# Reading the interface between a minibinder and Cmr5

The target was Cmr5, a bacterial protein associated with the type III-B CRISPR RAMP module. The binder was a helical miniprotein of 93 residues.

Target sequence: MQTKEQQRAAFALECVERVFCNSMDKDTANFVVGVPTMILTNGLGQTLAFLLSKQKPGEDNKHTKTFKTIKAWLERQGIDKLNPDDENLVFLKKFADLKQRNYLRAQQEALAMLQWLKRYVRAFGEGED

Starting binder: MSYREFEDRFVDSLERAVLRSYDNASRMNGDDDISRSEKRRLFRSFIREAREDGESFRILRESFFSSSPSERAELLEDALVQGMIEFYDFLEQ

This is the structural model for those sequences.
């Protein structure tokens, strides 16, 4: 059985390939690497709402790709009420109803996975910081 | 700055982030399961264990003081995120 850390890393790598499409422009990379600090400063709930507020018709952008990544990870964590494949607004409503313990667990898992995503985004970027 | 000054400033920053996380969670659902004094006590216990082990703080100090000034801000942000992750793991023991 994989450790939790291995699961986080594998999921983040999968997202680089499937959500960010193996090609990461510098603007998107710089945005993604800043998301953990955004969560630390503003909280996961406000960060998720912000990301979804940037949704536009058509293709996902850096904000909604990040939202999708965080949502998909959290839905795998066995956190009460958060079920796979919920519509985005249903997910946010359920998230808003989480008890404190589950909110903090969700925030921890998001941060832990995003730290791996940050590492992969930097490793796959042709431009360096 | 001394190693002890660095550690104290980092611990203060992490404590503020921890308390903010509780505040953000409480703001979402309106519930707060434990008092502020209990949150601080849990945090102090976590830091006491981390200091007794010593390894995490040693690695952090070595990384910080071997980094260029331009790299240090990001290193500290990463360390705060990691500290938050570890604090939650501590709570689940």
């Amino acid at each position: 059985m994989q450790t939790k850390e291995q699961q986080r890393a594998a999921f983040a790598l999968e997202c680089v390939e499937r959500v960010f499409c193996n090609s990461m422009d510098k603007d998107t990379a710089n945005f993604v690497v800043g998301v953990p600090t955004m969560i630390l400063t503003n909280g996961l709930g406000q960060t998720l709402a912000f990301l979804l507020s940037k949704q536009k018709p058509g293709e996902d952008n850096k904000h909604t790709k990040t939202f999708k990544t965080i949502k998909a990870w959290l839905e795998r964590q066995g956190i009460d009420k958060l079920n796979p494949d919920d519509e985005n607004l249903v997910f946010l409503k359920k998230f808003a109803d989480l008890k404190q313990r589950n909110y903090l667990r969700a925030q921890q898992e998001a941060l832990a996975m995003l730290q791996w995503l940050k590492r992969y985004v930097r490793a796959f970027g042709e431009g360096e910081d | 700055m001394s190693y002890r000054e660095f550690e104290d400033r980092f611990v203060d920053s992490l404590e503020r982030a921890v308390l903010r996380s509780y505040d953000n969670a409480s703001r979402m659902n309106g519930d707060d399961d434990i008092s502020r004094s209990e949150k601080r006590r849990l945090f102090r216990s976590f830091i006491r264990e981390a200091r007794e082990d010593g390894e995490s703080f040693r690695i952090l100090r070595e990384s910080f003081f071997s980094s260029s000034p331009s790299e240090r801000a990001e290193l500290l942000e990463d360390a705060l995120v990691q500290g938050m992750i570890e604090f939650y793991d501590f709570l689940e023991q």

The site on Cmr5 was mostly helical. It combined nonpolar residues (Pro36, Leu40, Leu104, Leu111), polar ones (Tyr103, Gln100, Gln107, Gln108, Gln115) and a basic patch (Lys118, Arg119, Arg122). The binder approached it mainly with helices 1 and 4.

All structures and binding outcomes here were computed, with no experimental measurements behind them. Each mutant was built on the running best, initially the starting binder, and compared with it. Mutated positions always belong to the binder, and the residues they touch belong to the target.

## Mutant 1

The mutations were isoleucine in place of Arg20 and isoleucine in place of Tyr22, both on helix 1. Arg20 had hydrogen-bonded to the Leu40 backbone and rested on Thr41, while Tyr22 had lain against Gln100 and Leu104. Predicted target engagement was greatly reduced, and the starting binder was kept.

Both isoleucines only grazed the target. These shorter, branched side chains probably lacked the necessary reach, although their effects could not be separated.

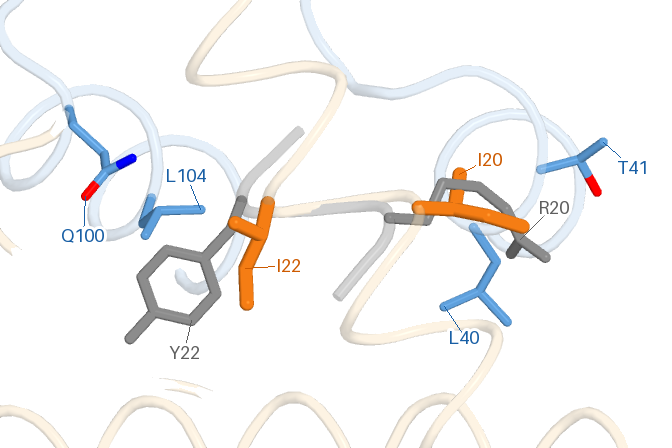
Isoleucine in place of Arg20 and Tyr22 near target Leu40, Thr41, Gln100 and Leu104, with old side chains gray, new ones orange and target residues blue. Only one of the repeated predictions is pictured each time, with dashes for its possible hydrogen bonds; the discussion ignores those that don't recur across predictions.

## Mutant 2

This mutant carried glutamate in place of Met28 on helix 1 and glutamate in place of Gln82 on helix 4. Met28 had touched Gly45, Phe95, Ala96 and Tyr103, whereas Gln82 had no lasting partner. As a result of the pair, predicted affinity was gained, and this became the running best.

Glu28 stayed against Gly45 and Tyr103, adding hydrogen bonds to Tyr103 and the Gln46 backbone. Glu82 hydrogen-bonded to Gln115 and formed a salt bridge with Arg119. Both carboxylates found suitable partners, so either or both may have helped.

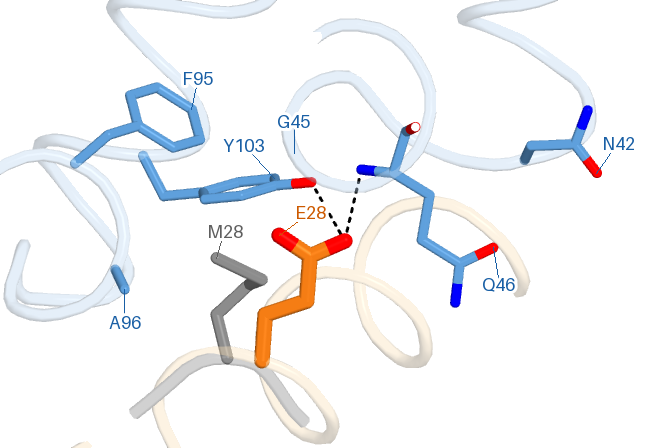
Glutamate in place of Met28, with target Gly45, Gln46, Phe95, Ala96 and Tyr103.

## Mutant 3

Alanine went in place of Arg20, which had leaned on Thr41, and threonine in place of Asp78, which had formed salt bridges from helix 4 to Lys118 and Arg122. In predicted binding, the mutant was far inferior to the running best.

Ala20 had no stable contact, and Thr78 hydrogen-bonded to Gln115 instead of the basic patch. New salt bridges elsewhere, including binder Glu77 to target Lys118, apparently could not offset the combined loss of reach and charge.

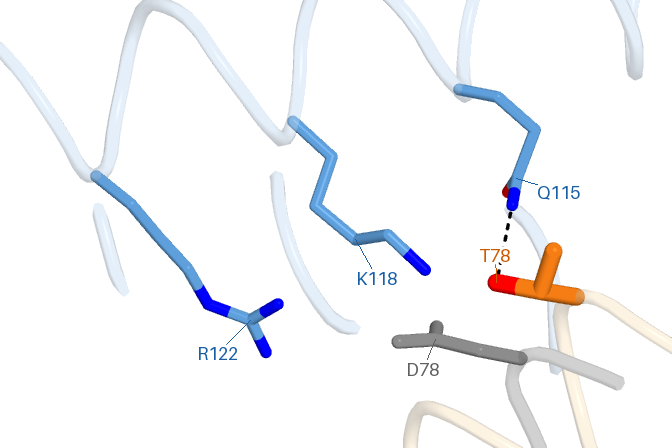
Threonine in place of Asp78, with target Gln115, Lys118 and Arg122.

## Mutant 4

The changes were proline in place of Ser21, the helix 1 hydrogen-bond partner of Gln107, and glutamate in place of Val81, which sat on helix 4 against Pro36, Leu111 and Gln115. The variant was predicted to lose much of its affinity.

No reliable bound arrangement emerged, so new contacts could not be read. Proline tends to disrupt helices, and burying a carboxylate among nonpolar groups is costly. Either could have been responsible.

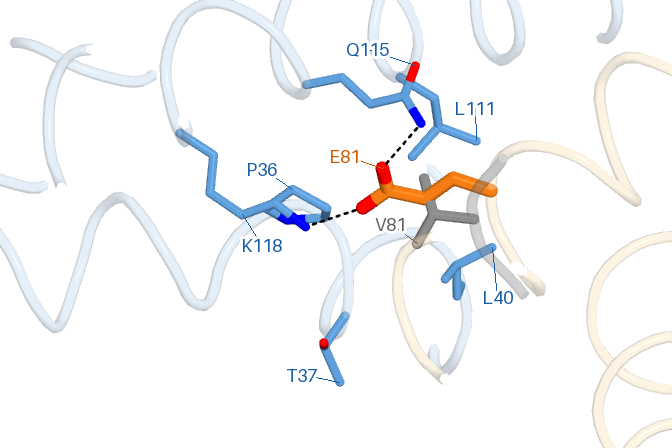
Glutamate in place of Val81, with target Pro36, Leu40, Leu111, Gln115 and Lys118.

## Mutant 5

This mutant had tryptophan in place of Asp78, the partner of Lys118 and Arg122, and glutamine in place of Val81, the neighbour of Pro36, Leu111 and Gln115. Introducing them sharply decreased predicted affinity.

Again the binder could not be placed with confidence. Plausibly, a bulky neutral ring suited the basic patch poorly, or a polar amide suited valine's largely nonpolar niche poorly.

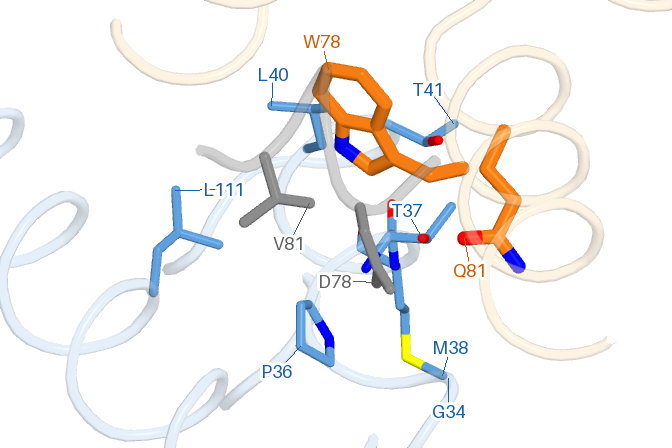
Tryptophan in place of Asp78 and glutamine in place of Val81, laid onto the earlier design's pose near target Pro36, Thr37, Leu40 and Leu111.

## Mutant 6

The sole mutation was phenylalanine in place of Leu80, a helix 4 residue that only brushed Leu40. Its predicted effect on target engagement was a large reduction.

Phe80 also just brushed Leu40, and a backbone hydrogen bond from binder Ile85 to target Gln108 disappeared. These small changes did not explain the result. The larger ring may have disturbed the binder's own packing.

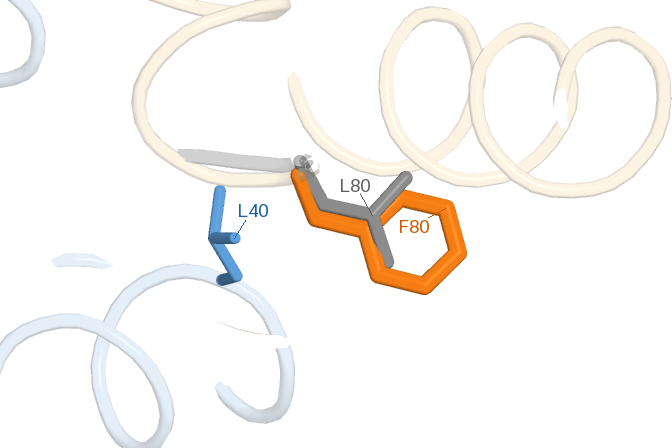
Phenylalanine in place of Leu80, with target Leu40.

## Mutant 7

Histidine went in place of Tyr22, whose ring lay on Gln100 and Leu104. As a result, a great deal of predicted affinity was lost.

His22 left Leu104 and scarcely reached Gln100. Isoleucine had behaved similarly, but here the position was tested alone. Tyrosine's long, broad side chain probably covered this surface in a way that neither smaller residue could.

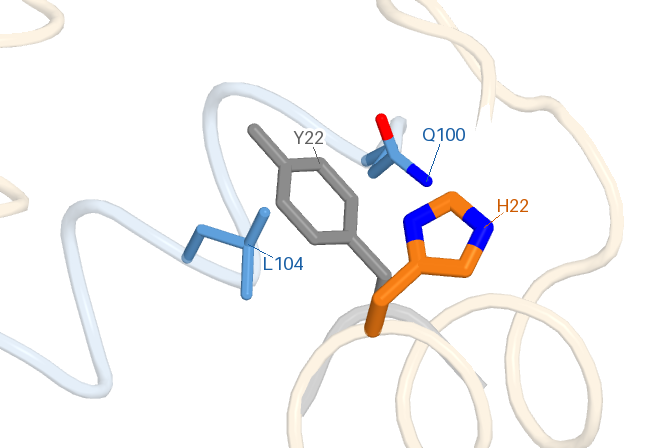
Histidine in place of Tyr22, with target Gln100 and Leu104.

## Mutant 8

The mutation was lysine in place of Glu82, which had hydrogen-bonded to Gln115 and paired with Arg119. In predicted binding, this made the binder inferior to the running best.

Lys82 kept only a faint contact with Gln115. Reversing the charge removed the salt bridge and put a cation beside a basic patch, suggesting that the acid at this position had been useful.

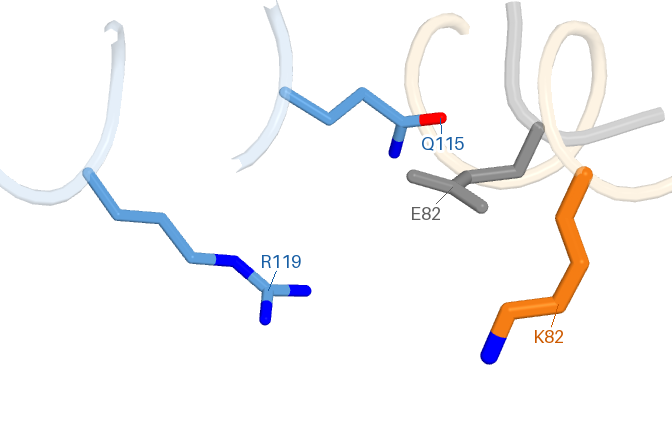
Lysine in place of Glu82, with target Gln115 and Arg119.

## Mutant 9

This mutant combined leucine in place of Ser21, which hydrogen-bonded to Gln107, with glutamate in place of Asp33, a loop residue at the fringe of Gln100. The variant was expected to lose affinity heavily.

Leu21 settled against Leu104 but could not replace the hydrogen bond, while Glu33 remained peripheral. The likelier cause was the loss of a small polar side chain at position 21, though it was not tested alone.

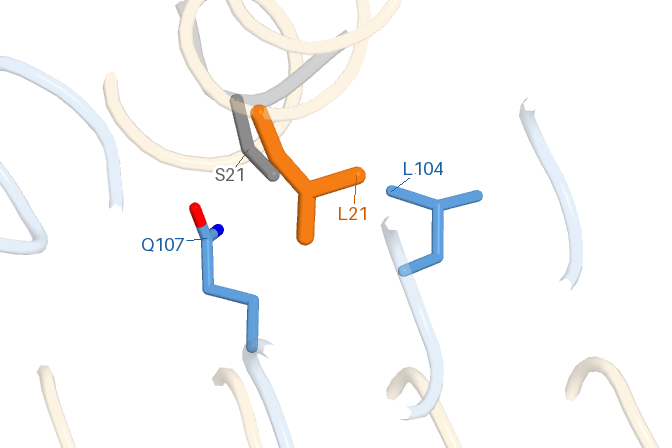
Leucine in place of Ser21, with target Leu104 and Gln107.

## Mutant 10

Methionine went in place of Asn24, which lay against Gly43 from helix 1, and leucine in place of Asp33, which hardly met Gln100. Introducing the pair decreased predicted affinity.

Met24 shifted onto Asn42, and Leu33 stayed marginal. Both mutations put greasy side chains in polar surroundings, perhaps without burying enough surface to compensate.

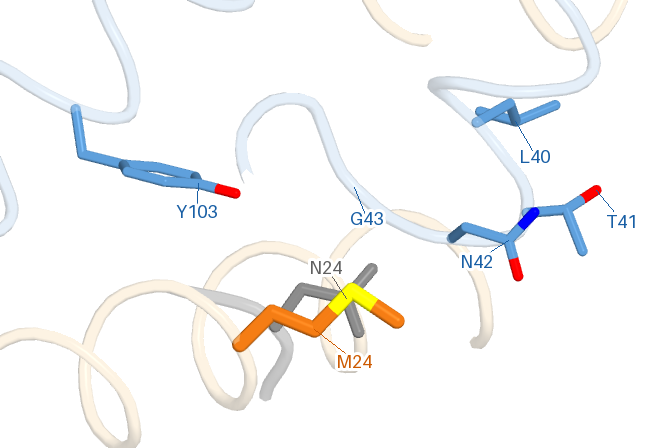
Methionine in place of Asn24, with target Thr41, Asn42 and Gly43.

## Mutant 11

The mutations were asparagine in place of Asp78, removing the charge facing Lys118 and Arg122, and alanine in place of Val81, shortening the side chain against Pro36, Leu111 and Gln115. Predicted engagement was far below that of the running best.

Asn78 hydrogen-bonded to Lys118 but could form no salt bridge. Ala81 lost Pro36 and Leu111 and only skimmed Leu40 and Gln115. Weaker charge pairing and an underfilled niche could both have contributed.

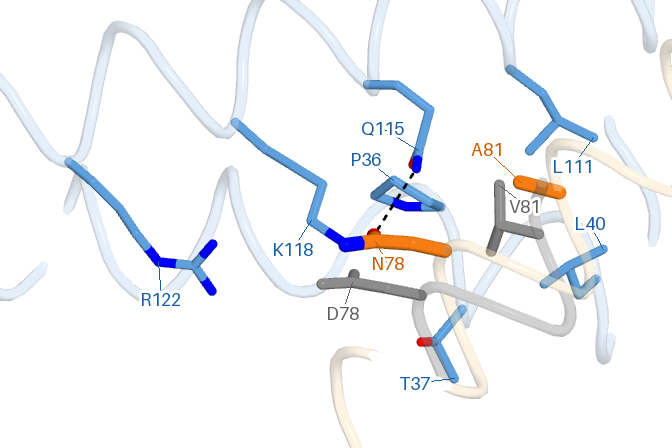
Asparagine in place of Asp78 and alanine in place of Val81, with target Pro36, Leu111, Gln115, Lys118 and Arg122.

## Mutant 12

Aspartate went in place of Glu74, a helix 4 residue salt-bridged to Arg122. Predicted affinity was neither appreciably gained nor lost, and the running best stayed.

The shorter acid hardly reached Arg122. This salt bridge at the edge of the interface was apparently dispensable, at least while the negative charge remained.

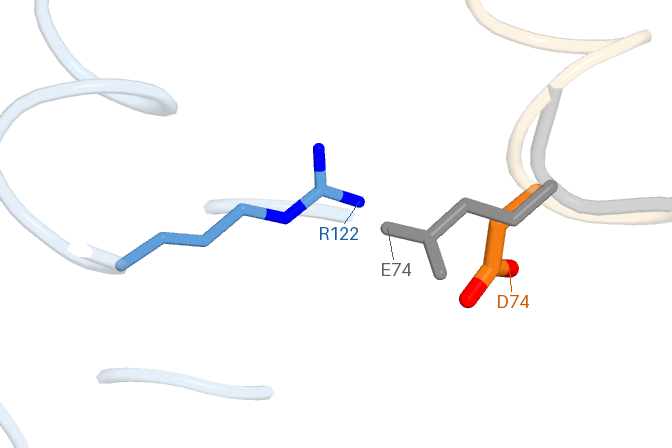
Aspartate in place of Glu74, with target Arg122.

## Mutant 13

This mutant had isoleucine in place of Leu42, on helix 2 with no regular target contact, and leucine in place of Tyr88, on helix 4. Tyr88 had touched Leu104 and Gln108 and hydrogen-bonded to Gln107. In predicted binding the mutant was superior, and it became the running best.

Ile42 remained out of contact, while Leu88 nestled against Leu104, Gln107 and Gln108. Binder Arg20 also gained hydrogen bonds to the backbone of Leu40 and Thr41. The compact leucine may have seated the helices better, but an internal effect of Ile42 could not be excluded.

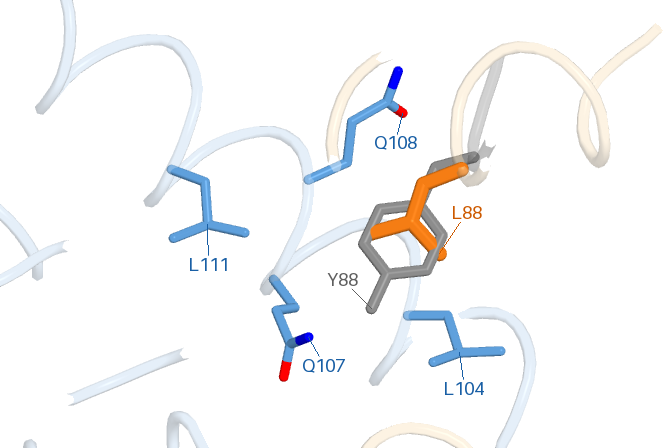
Leucine in place of Tyr88, with target Leu104, Gln107, Gln108 and Leu111.

## Mutant 14

The mutation was asparagine in place of Glu77, a helix 4 residue now only lightly touching Thr37. The variant was predicted to keep about the same affinity and was not carried forward.

Asn77 made a similarly faint contact. With no firm partner here, the charge seemed to matter little.

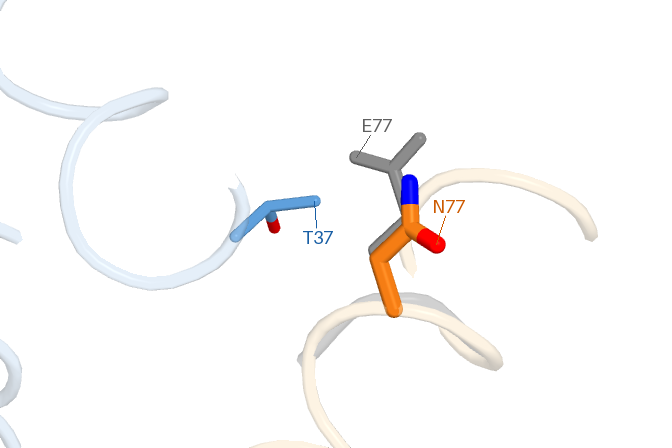
Asparagine in place of Glu77, with target Thr37.

## Mutant 15

Serine went in place of Asp78 and isoleucine in place of Glu82. Both acids had hydrogen-bonded to Gln115, with Asp78 also salt-bridged to Lys118 and Glu82 to Arg119. Introducing these mutations decreased predicted affinity.

Ser78 only grazed Lys118, and Ile82 only grazed Gln115. Neutral residues presumably could not complement the basic patch. Binder Glu28 also ended up near the like charge of target Asp97, which may have added to the cost.

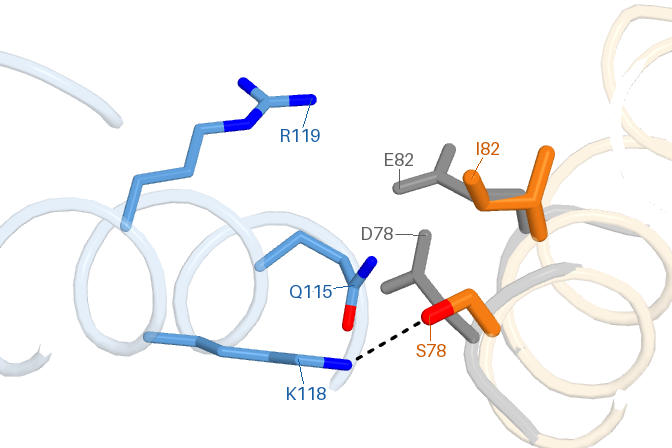
Serine in place of Asp78 and isoleucine in place of Glu82, with target Gln115, Lys118 and Arg119.

## Mutant 16

The single change was threonine in place of Asn29, at the end of helix 1 against Leu98 and Lys99. Predicted target engagement improved, making this the running best.

Thr29 touched Leu98 and Tyr103, which probably suited its methyl group better than they suited an amide. Nearby, binder Asn24 gained a hydrogen bond to the Thr41 backbone, and Arg27 bonded to Gln46 and the Asn42 backbone, while Arg20 gave up its bonds to the target backbone. This rearrangement may also have helped.

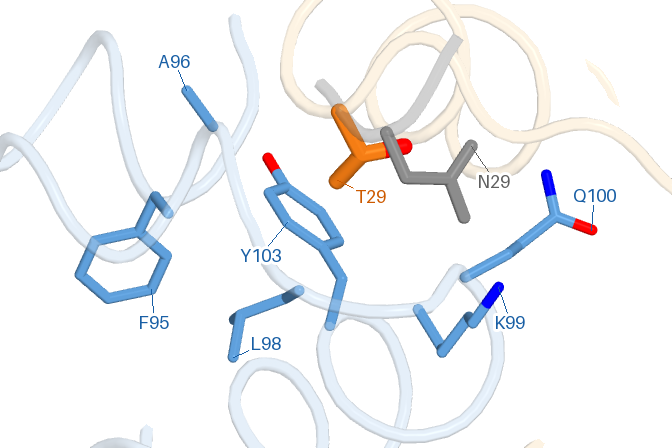
Threonine in place of Asn29, with target Leu98, Lys99 and Tyr103.

## Mutant 17

The mutations were leucine in place of Arg20, which rested on Thr41, and aspartate in place of Ser21, which hydrogen-bonded to Gln107. As a result, much predicted affinity was lost, and the running best stood.

Both contacts survived, so they did not explain the drop. Elsewhere, binder Ala17 left Leu40, Asp31 left Lys99 and Val81 left Leu111. A partly buried charge at position 21, or the loss of arginine, may have unsettled the fit.

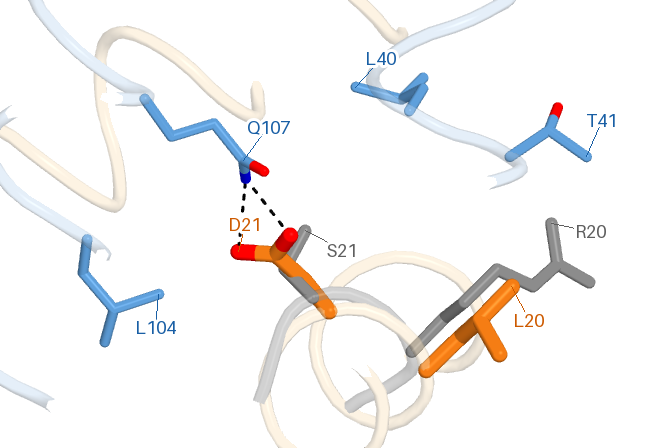
Leucine in place of Arg20 and aspartate in place of Ser21, with target Leu40, Thr41, Leu104 and Gln107.

## The best design

Mutant 16 was the overall best. It carried Glu28, Thr29, Ile42, Glu82 and Leu88, had a confidently modelled interface, and was predicted to bind far better than the starting binder.

Final binder: MSYREFEDRFVDSLERAVLRSYDNASRETGDDDISRSEKRRIFRSFIREAREDGESFRILRESFFSSSPSERAELLEDALVEGMIEFLDFLEQ

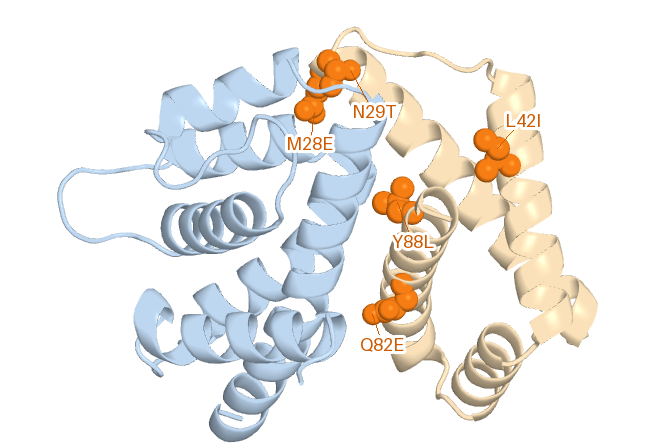
The final complex, with the target pale blue, the binder pale orange and side chains that differ from the start as orange spheres.

## What Cmr5 wants from a binder

On helix 4, the predictions favored a nonpolar core: Val81 against target Pro36 and Leu111, Met84 and Ile85 around Leu111, and Leu88 against Leu104. Beside it they favored acids at positions 78 and 82, facing Lys118, Arg119 and Arg122. Positions 74 and 77 tolerated modest changes.

On helix 1, they favored Tyr22 across Gln100 and Leu104, a small polar Ser21 at Gln107, Glu28 bonding to Tyr103 and nearby backbone, and Thr29 against Leu98 and Tyr103. Arg20 and Asn24 also seemed worth keeping. The evidence for positions 20, 21, 24, 28, 78, 81 and 88 came only from paired mutations, and Met84 and Ile85 were never varied.

The predictions argued against shrinking Tyr22, putting phenylalanine at position 80, making position 81 smaller or polar, and neutralizing or reversing the charges that face the basic patch.